Biochemist: The target is an Actinomycetes monosaccharide ABC transporter substrate-binding protein (CUT2 family): MNRPLLLALATSATLAITACSSGSTGGSGNGAAAPEVKAATIDASGPLAGKTVTYIDGLPGNALMEGIAQGLATELNAQGAKVVDVYQTNAQNQLDLAVANQRIQEAIAQDVDAIVAFPLDVNSISPGVAAAKKAGIPLFIFQDLGGLDVTGKLAFPDEERGRDTGKALAEIVGGEGEATVLSGIPTDNIENAVAGAVEGLEAGGLKIVGDPANQRNLKDDAPGAQQIAQGIFAQHPDLDALVVYNSASATGAIAAAKQAGMLDQVKIATMAGEDANIEQLRTGELALSYDFDGTNYGKEMAQLVARSLEGEQLDNEVVEAPLGKIFTQDNVADFVPWPERIQYVELPHTY

The starting design is an 87-residue minibinder: MTFLEKAKPFAEMIVLFAPEEDKEEVRKRLYKLAEKGDAEGGKNKVKLGREMLKVIEFEKEEDKENLKLKFVLIFGGENPEKDIKKL

Structure prediction before any mutation:
Amino acid sequence: MNRPLLLALATSATLAITACSSGSTGGSGNGAAAPEVKAATIDASGPLAGKTVTYIDGLPGNALMEGIAQGLATELNAQGAKVVDVYQTNAQNQLDLAVANQRIQEAIAQDVDAIVAFPLDVNSISPGVAAAKKAGIPLFIFQDLGGLDVTGKLAFPDEERGRDTGKALAEIVGGEGEATVLSGIPTDNIENAVAGAVEGLEAGGLKIVGDPANQRNLKDDAPGAQQIAQGIFAQHPDLDALVVYNSASATGAIAAAKQAGMLDQVKIATMAGEDANIEQLRTGELALSYDFDGTNYGKEMAQLVARSLEGEQLDNEVVEAPLGKIFTQDNVADFVPWPERIQYVELPHTY
Amino acid sequence: MTFLEKAKPFAEMIVLFAPEEDKEEVRKRLYKLAEKGDAEGGKNKVKLGREMLKVIEFEKEEDKENLKLKFVLIFGGENPEKDIKKL
Repeated sequence: MNRPLLLALATSATLAITACSSGSTGGSGNGAAAPEVKAATIDASGPLAGKTVTYIDGLPGNALMEGIAQGLATELNAQGAKVVDVYQTNAQNQLDLAVANQRIQEAIAQDVDAIVAFPLDVNSISPGVAAAKKAGIPLFIFQDLGGLDVTGKLAFPDEERGRDTGKALAEIVGGEGEATVLSGIPTDNIENAVAGAVEGLEAGGLKIVGDPANQRNLKDDAPGAQQIAQGIFAQHPDLDALVVYNSASATGAIAAAKQAGMLDQVKIATMAGEDANIEQLRTGELALSYDFDGTNYGKEMAQLVARSLEGEQLDNEVVEAPLGKIFTQDNVADFVPWPERIQYVELPHTY
Repeated sequence: MTFLEKAKPFAEMIVLFAPEEDKEEVRKRLYKLAEKGDAEGGKNKVKLGREMLKVIEFEKEEDKENLKLKFVLIFGGENPEKDIKKL
């Protein structure tokens, strides 16, 4: 049982829509011993008492996905609902896009009160979504994916995340100078965040140089980002600001800046910070880390589910996930690892 | 994004696995495939992905399987399990 299922999340954590790529580097978000997990406390007097919710989870062992599942479950438990967490893995414990429909059908057969899914691909769950609607079971998805007829969706604020990151970095560099963005594979979540970052950098008074569409870390790891950043620094020796799309790319960009003798000149920001980036903030190698907390995504989804289970009729209702928090050297002392922000609980799993 | 704007980055992901001395020739072949697919409006994207993945021989089957999944993430699949098997 040691074959990592995370082939779809390279060796770095990326945003949730690339959650099916293997991202098995590091595992837990802070590098410390795994936080103590306690038995779930379900409030039997809550408004959802006796309800059961199945969560079709994305990737085992991913810190963001774990935070989402925990935020969802602890909030629903506090309202009295039981949450069953199931992964999209096959019998060999490998990530399998086709399994999501099987998990939805199993939840329907169990007559659960609601289904929450993290879709890895919109077409991979379309039949299951249609079946849940036919059965009268409310179904909710993370992300605002088109082409699905669901009860509700939690939209990820990818463009806003990029914009806030770019604008804050522009403020750090003083509101003038050259900036660019190091992008990744051309999935919608990355494209939207990159577009936002360009907007934020420009709104903050910086001039965009290069072309993010041609500056892609296609390896989705630190060495790949280092290679792309080397090219950026060679072509733009006066660069003042660099936004990167994920945690591993910040590590690679820092290494490239050191090699170019530009670490004191260029301010680097990640749109998707992880624990590794917090130490980079403390040393000053990284100027900015955007911290989006998966537990808050889970809690917000739980509220949407609760509205439906308490009788509100929802039809493709879209709620936006909360914005994250920006960390810099000035406030990094306030950082708390995600698993320490709420009490993580044991979740019933059916693999 | 246009079909070509997605297909070129996917081609470059394949190039990463080619021997260094072959990378320029592999890139040229992959770009011709991507341009052909774009001219056809992306109608046969799975066939295109299959042809692109055949341009090189992968040393590790795991790397090829990961690229098949990345293809579905980038281009979307109508039947992901069936599409991956065809790739």

Where do they meet?

Structural biologist: Binder helix 1 lies against target Ile185, Pro186, Arg216, Leu218 and Lys219. Helix 4 touches target Leu97 and Pro186, and the following loop and helix reach target Ala98, Asn123 and Ser124. Every structure and outcome here is computed, not measured.

Biochemist: The first trial puts asparagine in place of Glu40 and isoleucine in place of Gly77. Is that a better binder?

Structural biologist: No, it is predicted to be far poorer, with no reliable pose. Glu40, in helix 2, has no steady target contact, while loop residue Gly77 hydrogen-bonds through its backbone to target Asn123. The start remains the parent sequence, our best so far.

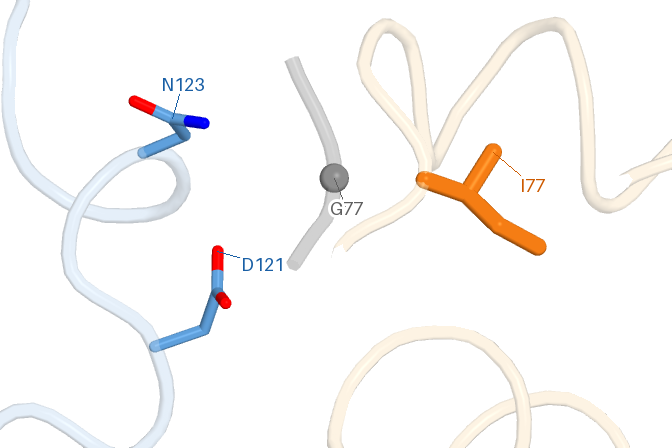
Isoleucine (orange) in place of Gly77 (gray), overlaid on the earlier pose near target Asp121 and Asn123 (blue). Each close-up shows one of several predicted models, with close polar atoms joined by dashes; a bond that most other predictions lack is treated as absent in the text.

Biochemist: Is isoleucine in place of Gly77 neutral by itself?

Structural biologist: No, it is predicted to be highly detrimental. Isoleucine could still make the backbone bond, so perhaps this sequence cannot accommodate a stiffer, bulkier loop.

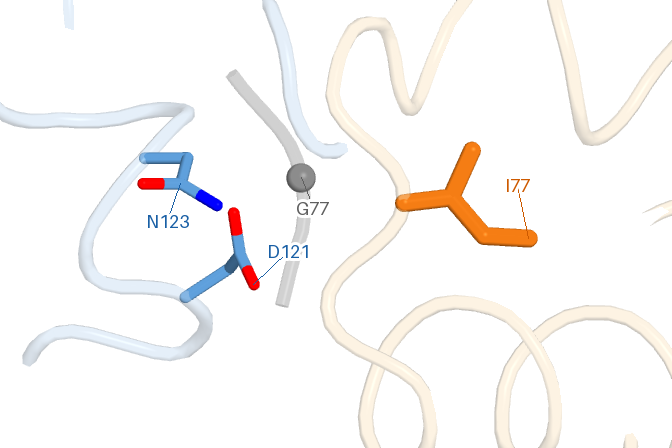
Isoleucine in place of Gly77, near target Asp121 and Asn123.

Biochemist: What would you expect from glutamate in place of Leu16 and lysine in place of Leu73?

Structural biologist: Expect much weaker binding. Leu16, in helix 1, rests against target Lys219, and Leu73, in helix 4, grazes target Ile17, Leu120 and Thr187. Charge near that largely nonpolar patch may be costly, though either mutation could be responsible.

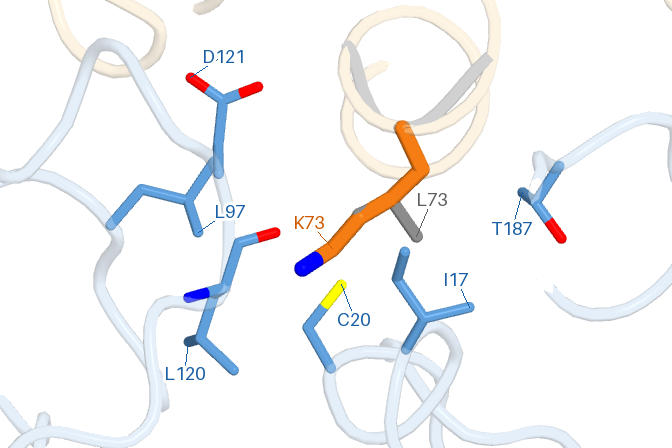
Lysine in place of Leu73, overlaid on the earlier pose near target Ile17, Leu120 and Thr187.

Biochemist: Does glutamate in place of Lys47 do anything?

Structural biologist: Yes, it greatly weakens predicted binding. This reverses a charge in helix 3, but Lys47 has no steady target partner, so contacts don't explain the loss.

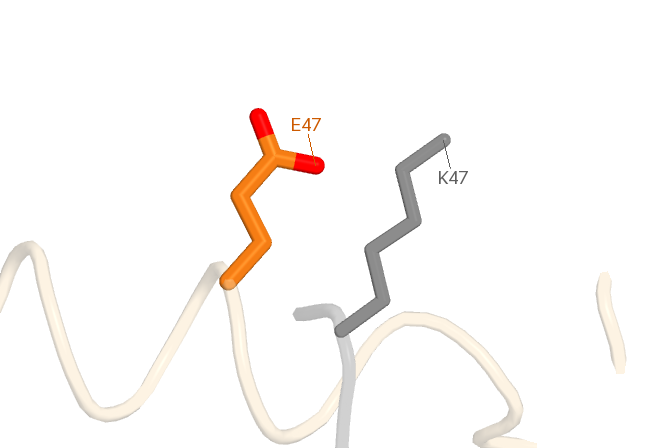
Glutamate in place of Lys47, with no target residue nearby.

Biochemist: Is alanine in place of Leu69, with phenylalanine in place of Ile74, an improvement or a regression?

Structural biologist: A large predicted regression. In helix 4, Leu69 meets target Leu97 and Ile74 meets target Pro186. Alanine may leave a gap, or the aromatic ring may crowd its neighbours.

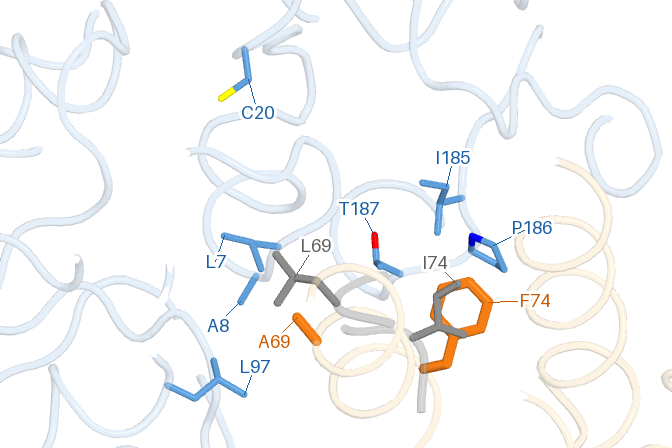
Phenylalanine in place of Ile74 and alanine in place of Leu69, near target Leu97, Ile185 and Pro186.

Biochemist: Do tyrosine in place of Pro9, isoleucine in place of Leu73 and glutamine in place of Gly77 compromise binding?

Structural biologist: Yes, severely, in the prediction. Pro9, in helix 1, sits against target Pro186 and Arg216, where tyrosine might be too large. With three mutations and no dependable pose, the cause stays open.

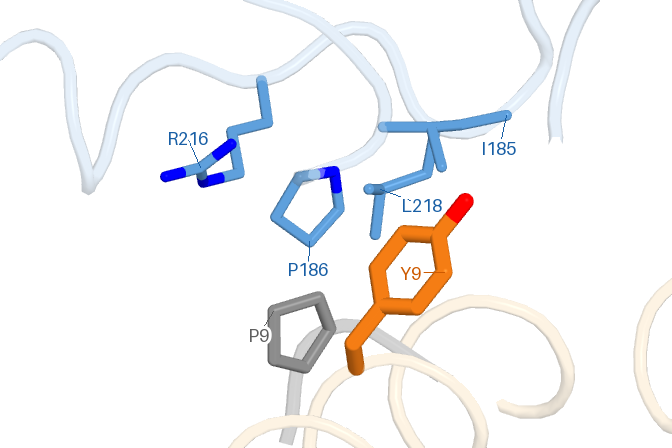
Tyrosine in place of Pro9, near target Pro186, Arg216 and Leu218.

Biochemist: Do aspartate in place of Glu12 and histidine in place of Leu73 make a better binder?

Structural biologist: No, a far poorer one is predicted. Glu12, in helix 1, only brushes target Leu218. Polar histidine may suit target Ile17 and Leu120 less than leucine does, but its effect isn't isolated.

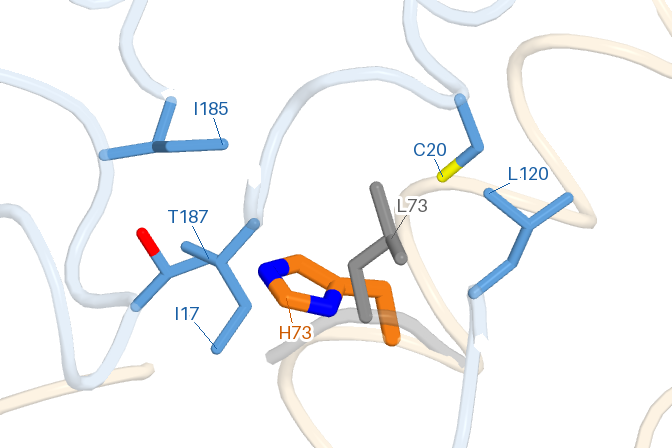
Histidine in place of Leu73, overlaid on the earlier pose near target Ile17, Leu120 and Thr187.

Biochemist: Is isoleucine in place of Pro9 neutral?

Structural biologist: No, it is computed to be very detrimental, leaving no convincing pose. Isoleucine could plausibly cover target Pro186 as proline does, so the contacts offer no clear reason.

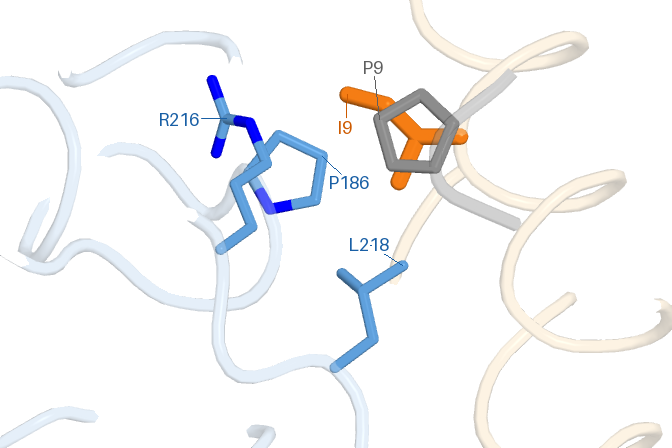
Isoleucine in place of Pro9, near target Pro186, Arg216 and Leu218.

Biochemist: What should I expect from lysine in place of Met13?

Structural biologist: Expect far weaker binding. Met13, in helix 1, lies against target Ile185 and Leu218. Lysine has similar reach, but its charge probably sits badly beside those hydrophobic residues.

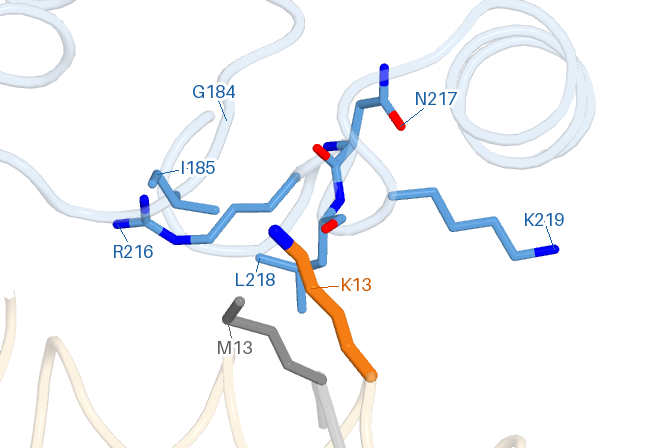
Lysine in place of Met13, overlaid on the earlier pose near target Ile185 and Leu218.

Biochemist: Do arginine in place of Lys70, methionine in place of Leu73 and valine in place of Pro80 change anything?

Structural biologist: Yes, modelled binding weakens sharply. Lys70, in helix 4, only skims target Ile185, and Leu73's contacts are also light. Pro80, in helix 5, nestles against target Leu97, Asn123 and Ser124. Losing that fit is one possible cause.

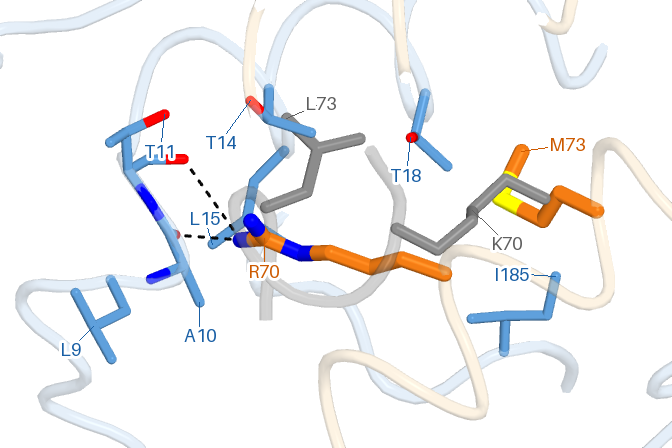
Arginine in place of Lys70 and methionine in place of Leu73, near target Thr14 and Ile185.

Biochemist: Is isoleucine in place of both Pro9 and Gly77 an improvement or a regression?

Structural biologist: A predicted improvement, and the new parent sequence. Ile9 keeps target Pro186 and Arg216 and adds Leu218, plausibly extending the hydrophobic contact. Ile77 retains the backbone bond to target Asn123. Each mutation fares far worse alone, and the contacts don't explain why they work together.

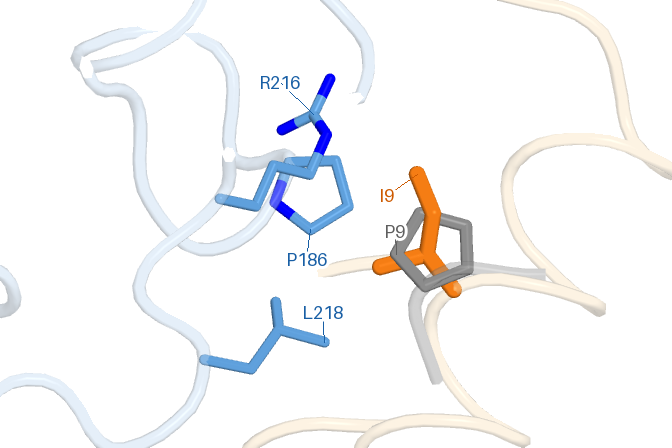
Isoleucine in place of Pro9, near target Pro186, Arg216 and Leu218.

Biochemist: Does phenylalanine in place of Glu81 compromise binding?

Structural biologist: Yes, predicted binding falls. Glu81, in helix 5, touches target Ala98, whereas phenylalanine finds no steady partner. The binder shifts and brings Lys70 against target Ile185, apparently without compensating.

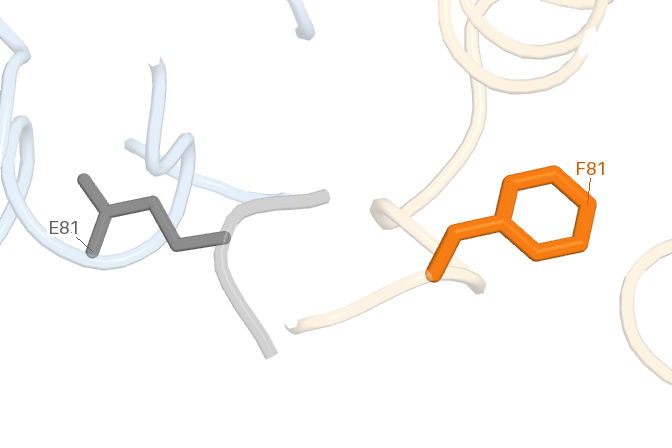
Phenylalanine in place of Glu81, with the old binder overlaid on the new pose and no target residue nearby.

Biochemist: Do alanine in place of Leu4, glutamate in place of Asp38 and methionine in place of Lys68 make a better binder?

Structural biologist: Yes, as modelled, and all three enter the parent sequence. These positions, in helices 1, 2 and 4, have no steady target contact before or after, so the effect seems indirect. As the binder resettles, Ile77 gains a backbone hydrogen bond to target Asp121 and touches Ser124. Binder Pro80 reaches target Pro127, while binder Glu81 leaves target Ala98.

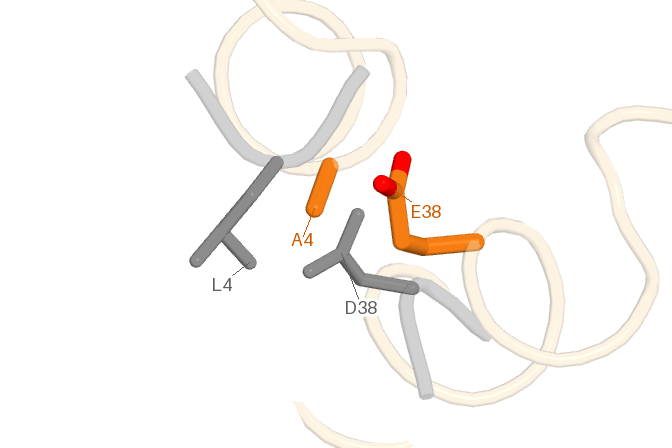
Alanine in place of Leu4 and glutamate in place of Asp38, with no target residue nearby.

Biochemist: Are valine in place of Leu16, isoleucine in place of Leu69 and arginine in place of Ile84 neutral together?

Structural biologist: No, they are predicted to be detrimental. Val16 keeps target Lys219 but loses Leu218, and position 69 still meets target Leu95. In helix 5, Arg84 trades packing against target Ala98 and Ser124 for a salt bridge to Glu159. The pose moves, and binder Ile9 also loses target Leu218. The lost packing may outweigh the new contacts.

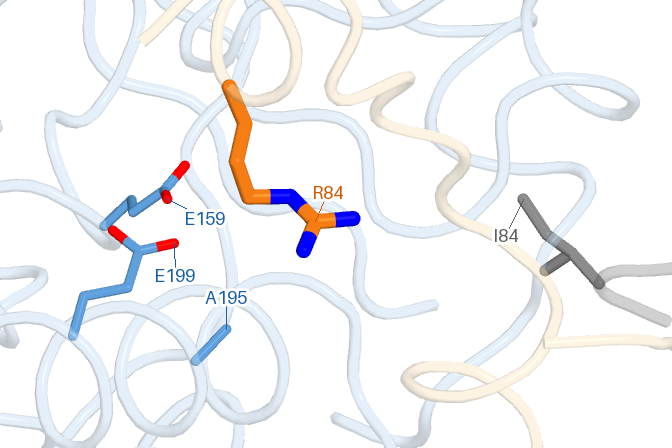
Arginine in place of Ile84 near target Glu159, Ala195 and Glu199, with the old binder overlaid on the new pose.

Biochemist: What would you expect from leucine in place of Ile9, tyrosine in place of Leu16 and glutamate in place of Pro80?

Structural biologist: Expect roughly unchanged binding, so the parent sequence stays. Leu9 loses target Leu218, while Tyr16 keeps it and Lys219. Glu80 leaves target Asn123, Ser124 and Pro127 to hydrogen-bond with the target backbone at Asp144 and Gly146. In the shifted pose, Lys6 pairs with target Asp188, but Ile77 loses its backbone bonds. Gains and losses appear to cancel.

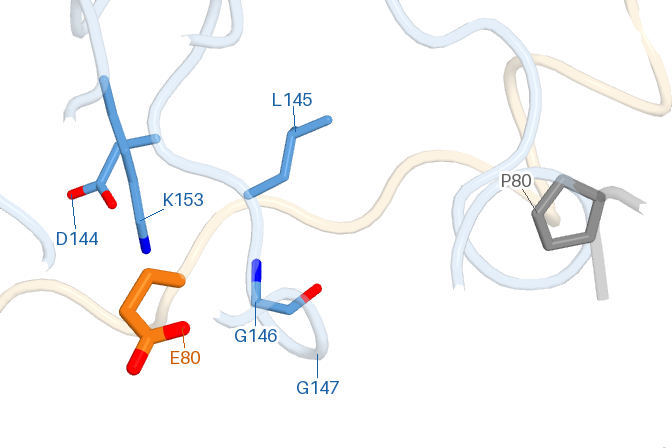
Glutamate in place of Pro80 near target Asp144 and Gly146, with the old binder overlaid on the new pose.

Biochemist: Does arginine in place of Glu65 do anything?

Structural biologist: Yes, it strengthens predicted binding and joins the parent sequence. Glu65, in helix 4, has no steady partner. Arginine lies against target Gln94 and hydrogen-bonds to the backbone of Leu95, probably because it is long and, unlike glutamate, a hydrogen-bond donor. Binder Leu69 also regains target Leu97.

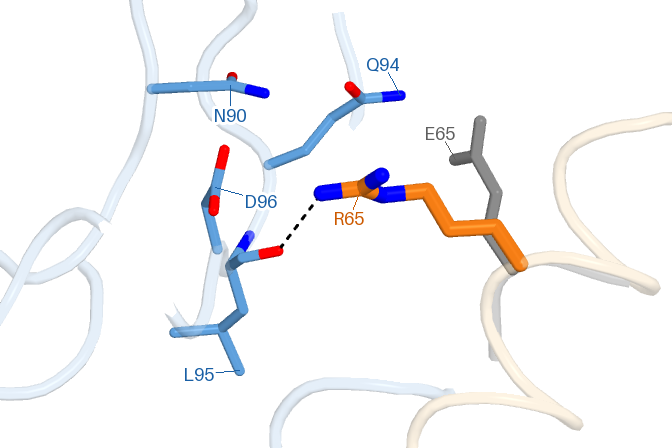
Arginine in place of Glu65, near target Gln94, Leu95 and Asp96.

Biochemist: Are valine in place of Ile9, lysine in place of Glu62 and leucine in place of Glu78 an improvement or a regression?

Structural biologist: A large predicted regression, with no trustworthy pose. Valine may fall short of Ile9's reach across target Pro186, Arg216 and Leu218. Lysine may break the hydrogen bond from Glu62, in helix 4, to target Asn2. Loop residue Glu78 has no steady contact, but cannot be excluded.

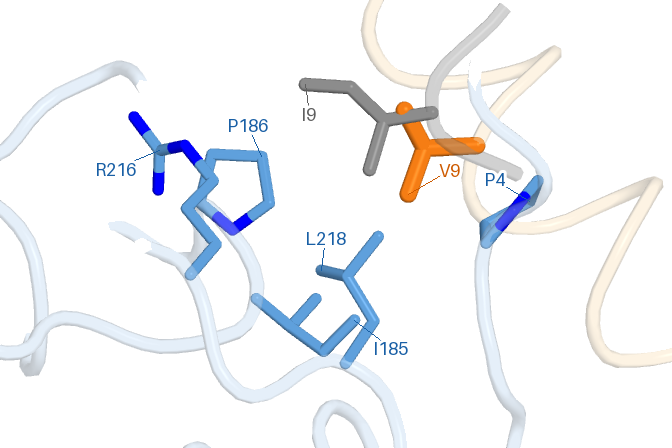
Valine in place of Ile9, near target Pro186, Arg216 and Leu218.

Biochemist: Which design is best overall?

Structural biologist: The one carrying Ala4, Ile9, Glu38, Arg65, Met68 and Ile77, predicted to bind far better than the start, with a confidently modelled interface: MTFAEKAKIFAEMIVLFAPEEDKEEVRKRLYKLAEKGEAEGGKNKVKLGREMLKVIEFEKEEDKRNLMLKFVLIFGIENPEKDIKKL

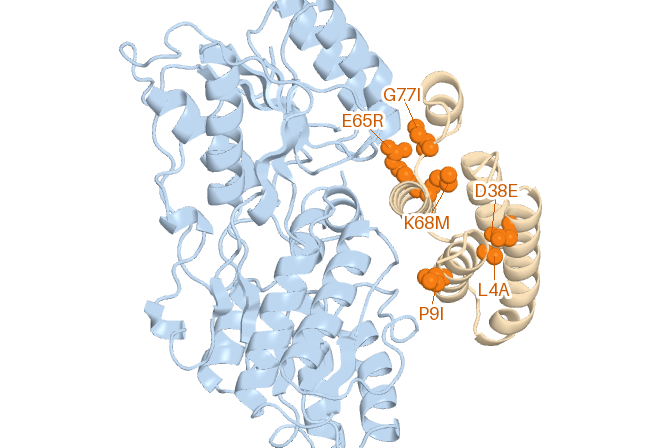
The final complex, with the target pale blue, the binder pale orange and side chains that differ from the start as orange spheres.

Biochemist: What does this target want from a binder?

Structural biologist: The predictions favor nonpolar Ile9, Met13, Leu16 and Ile74 over the target loops bearing Ile185, Pro186 and Leu218. Binder Leu69 and Val72 cover target Leu97, and binder Leu73 meets target Thr14 and Ile17. Binder Ile77, Pro80 and Ile84 gather around target Ser124. Hydrogen bonds come from binder Glu62, the Ile77 backbone and Arg65, the only mutation to help singly.

They favor keeping Ile9 and Ile77 as a pair, and avoiding lysine at binder position 13, glutamate at 47 and phenylalanine at 81. More tentatively, since those mutations come in groups, they disfavor replacing Leu73, shortening Leu16 or Leu69, and trading Ile84's packing for a salt bridge.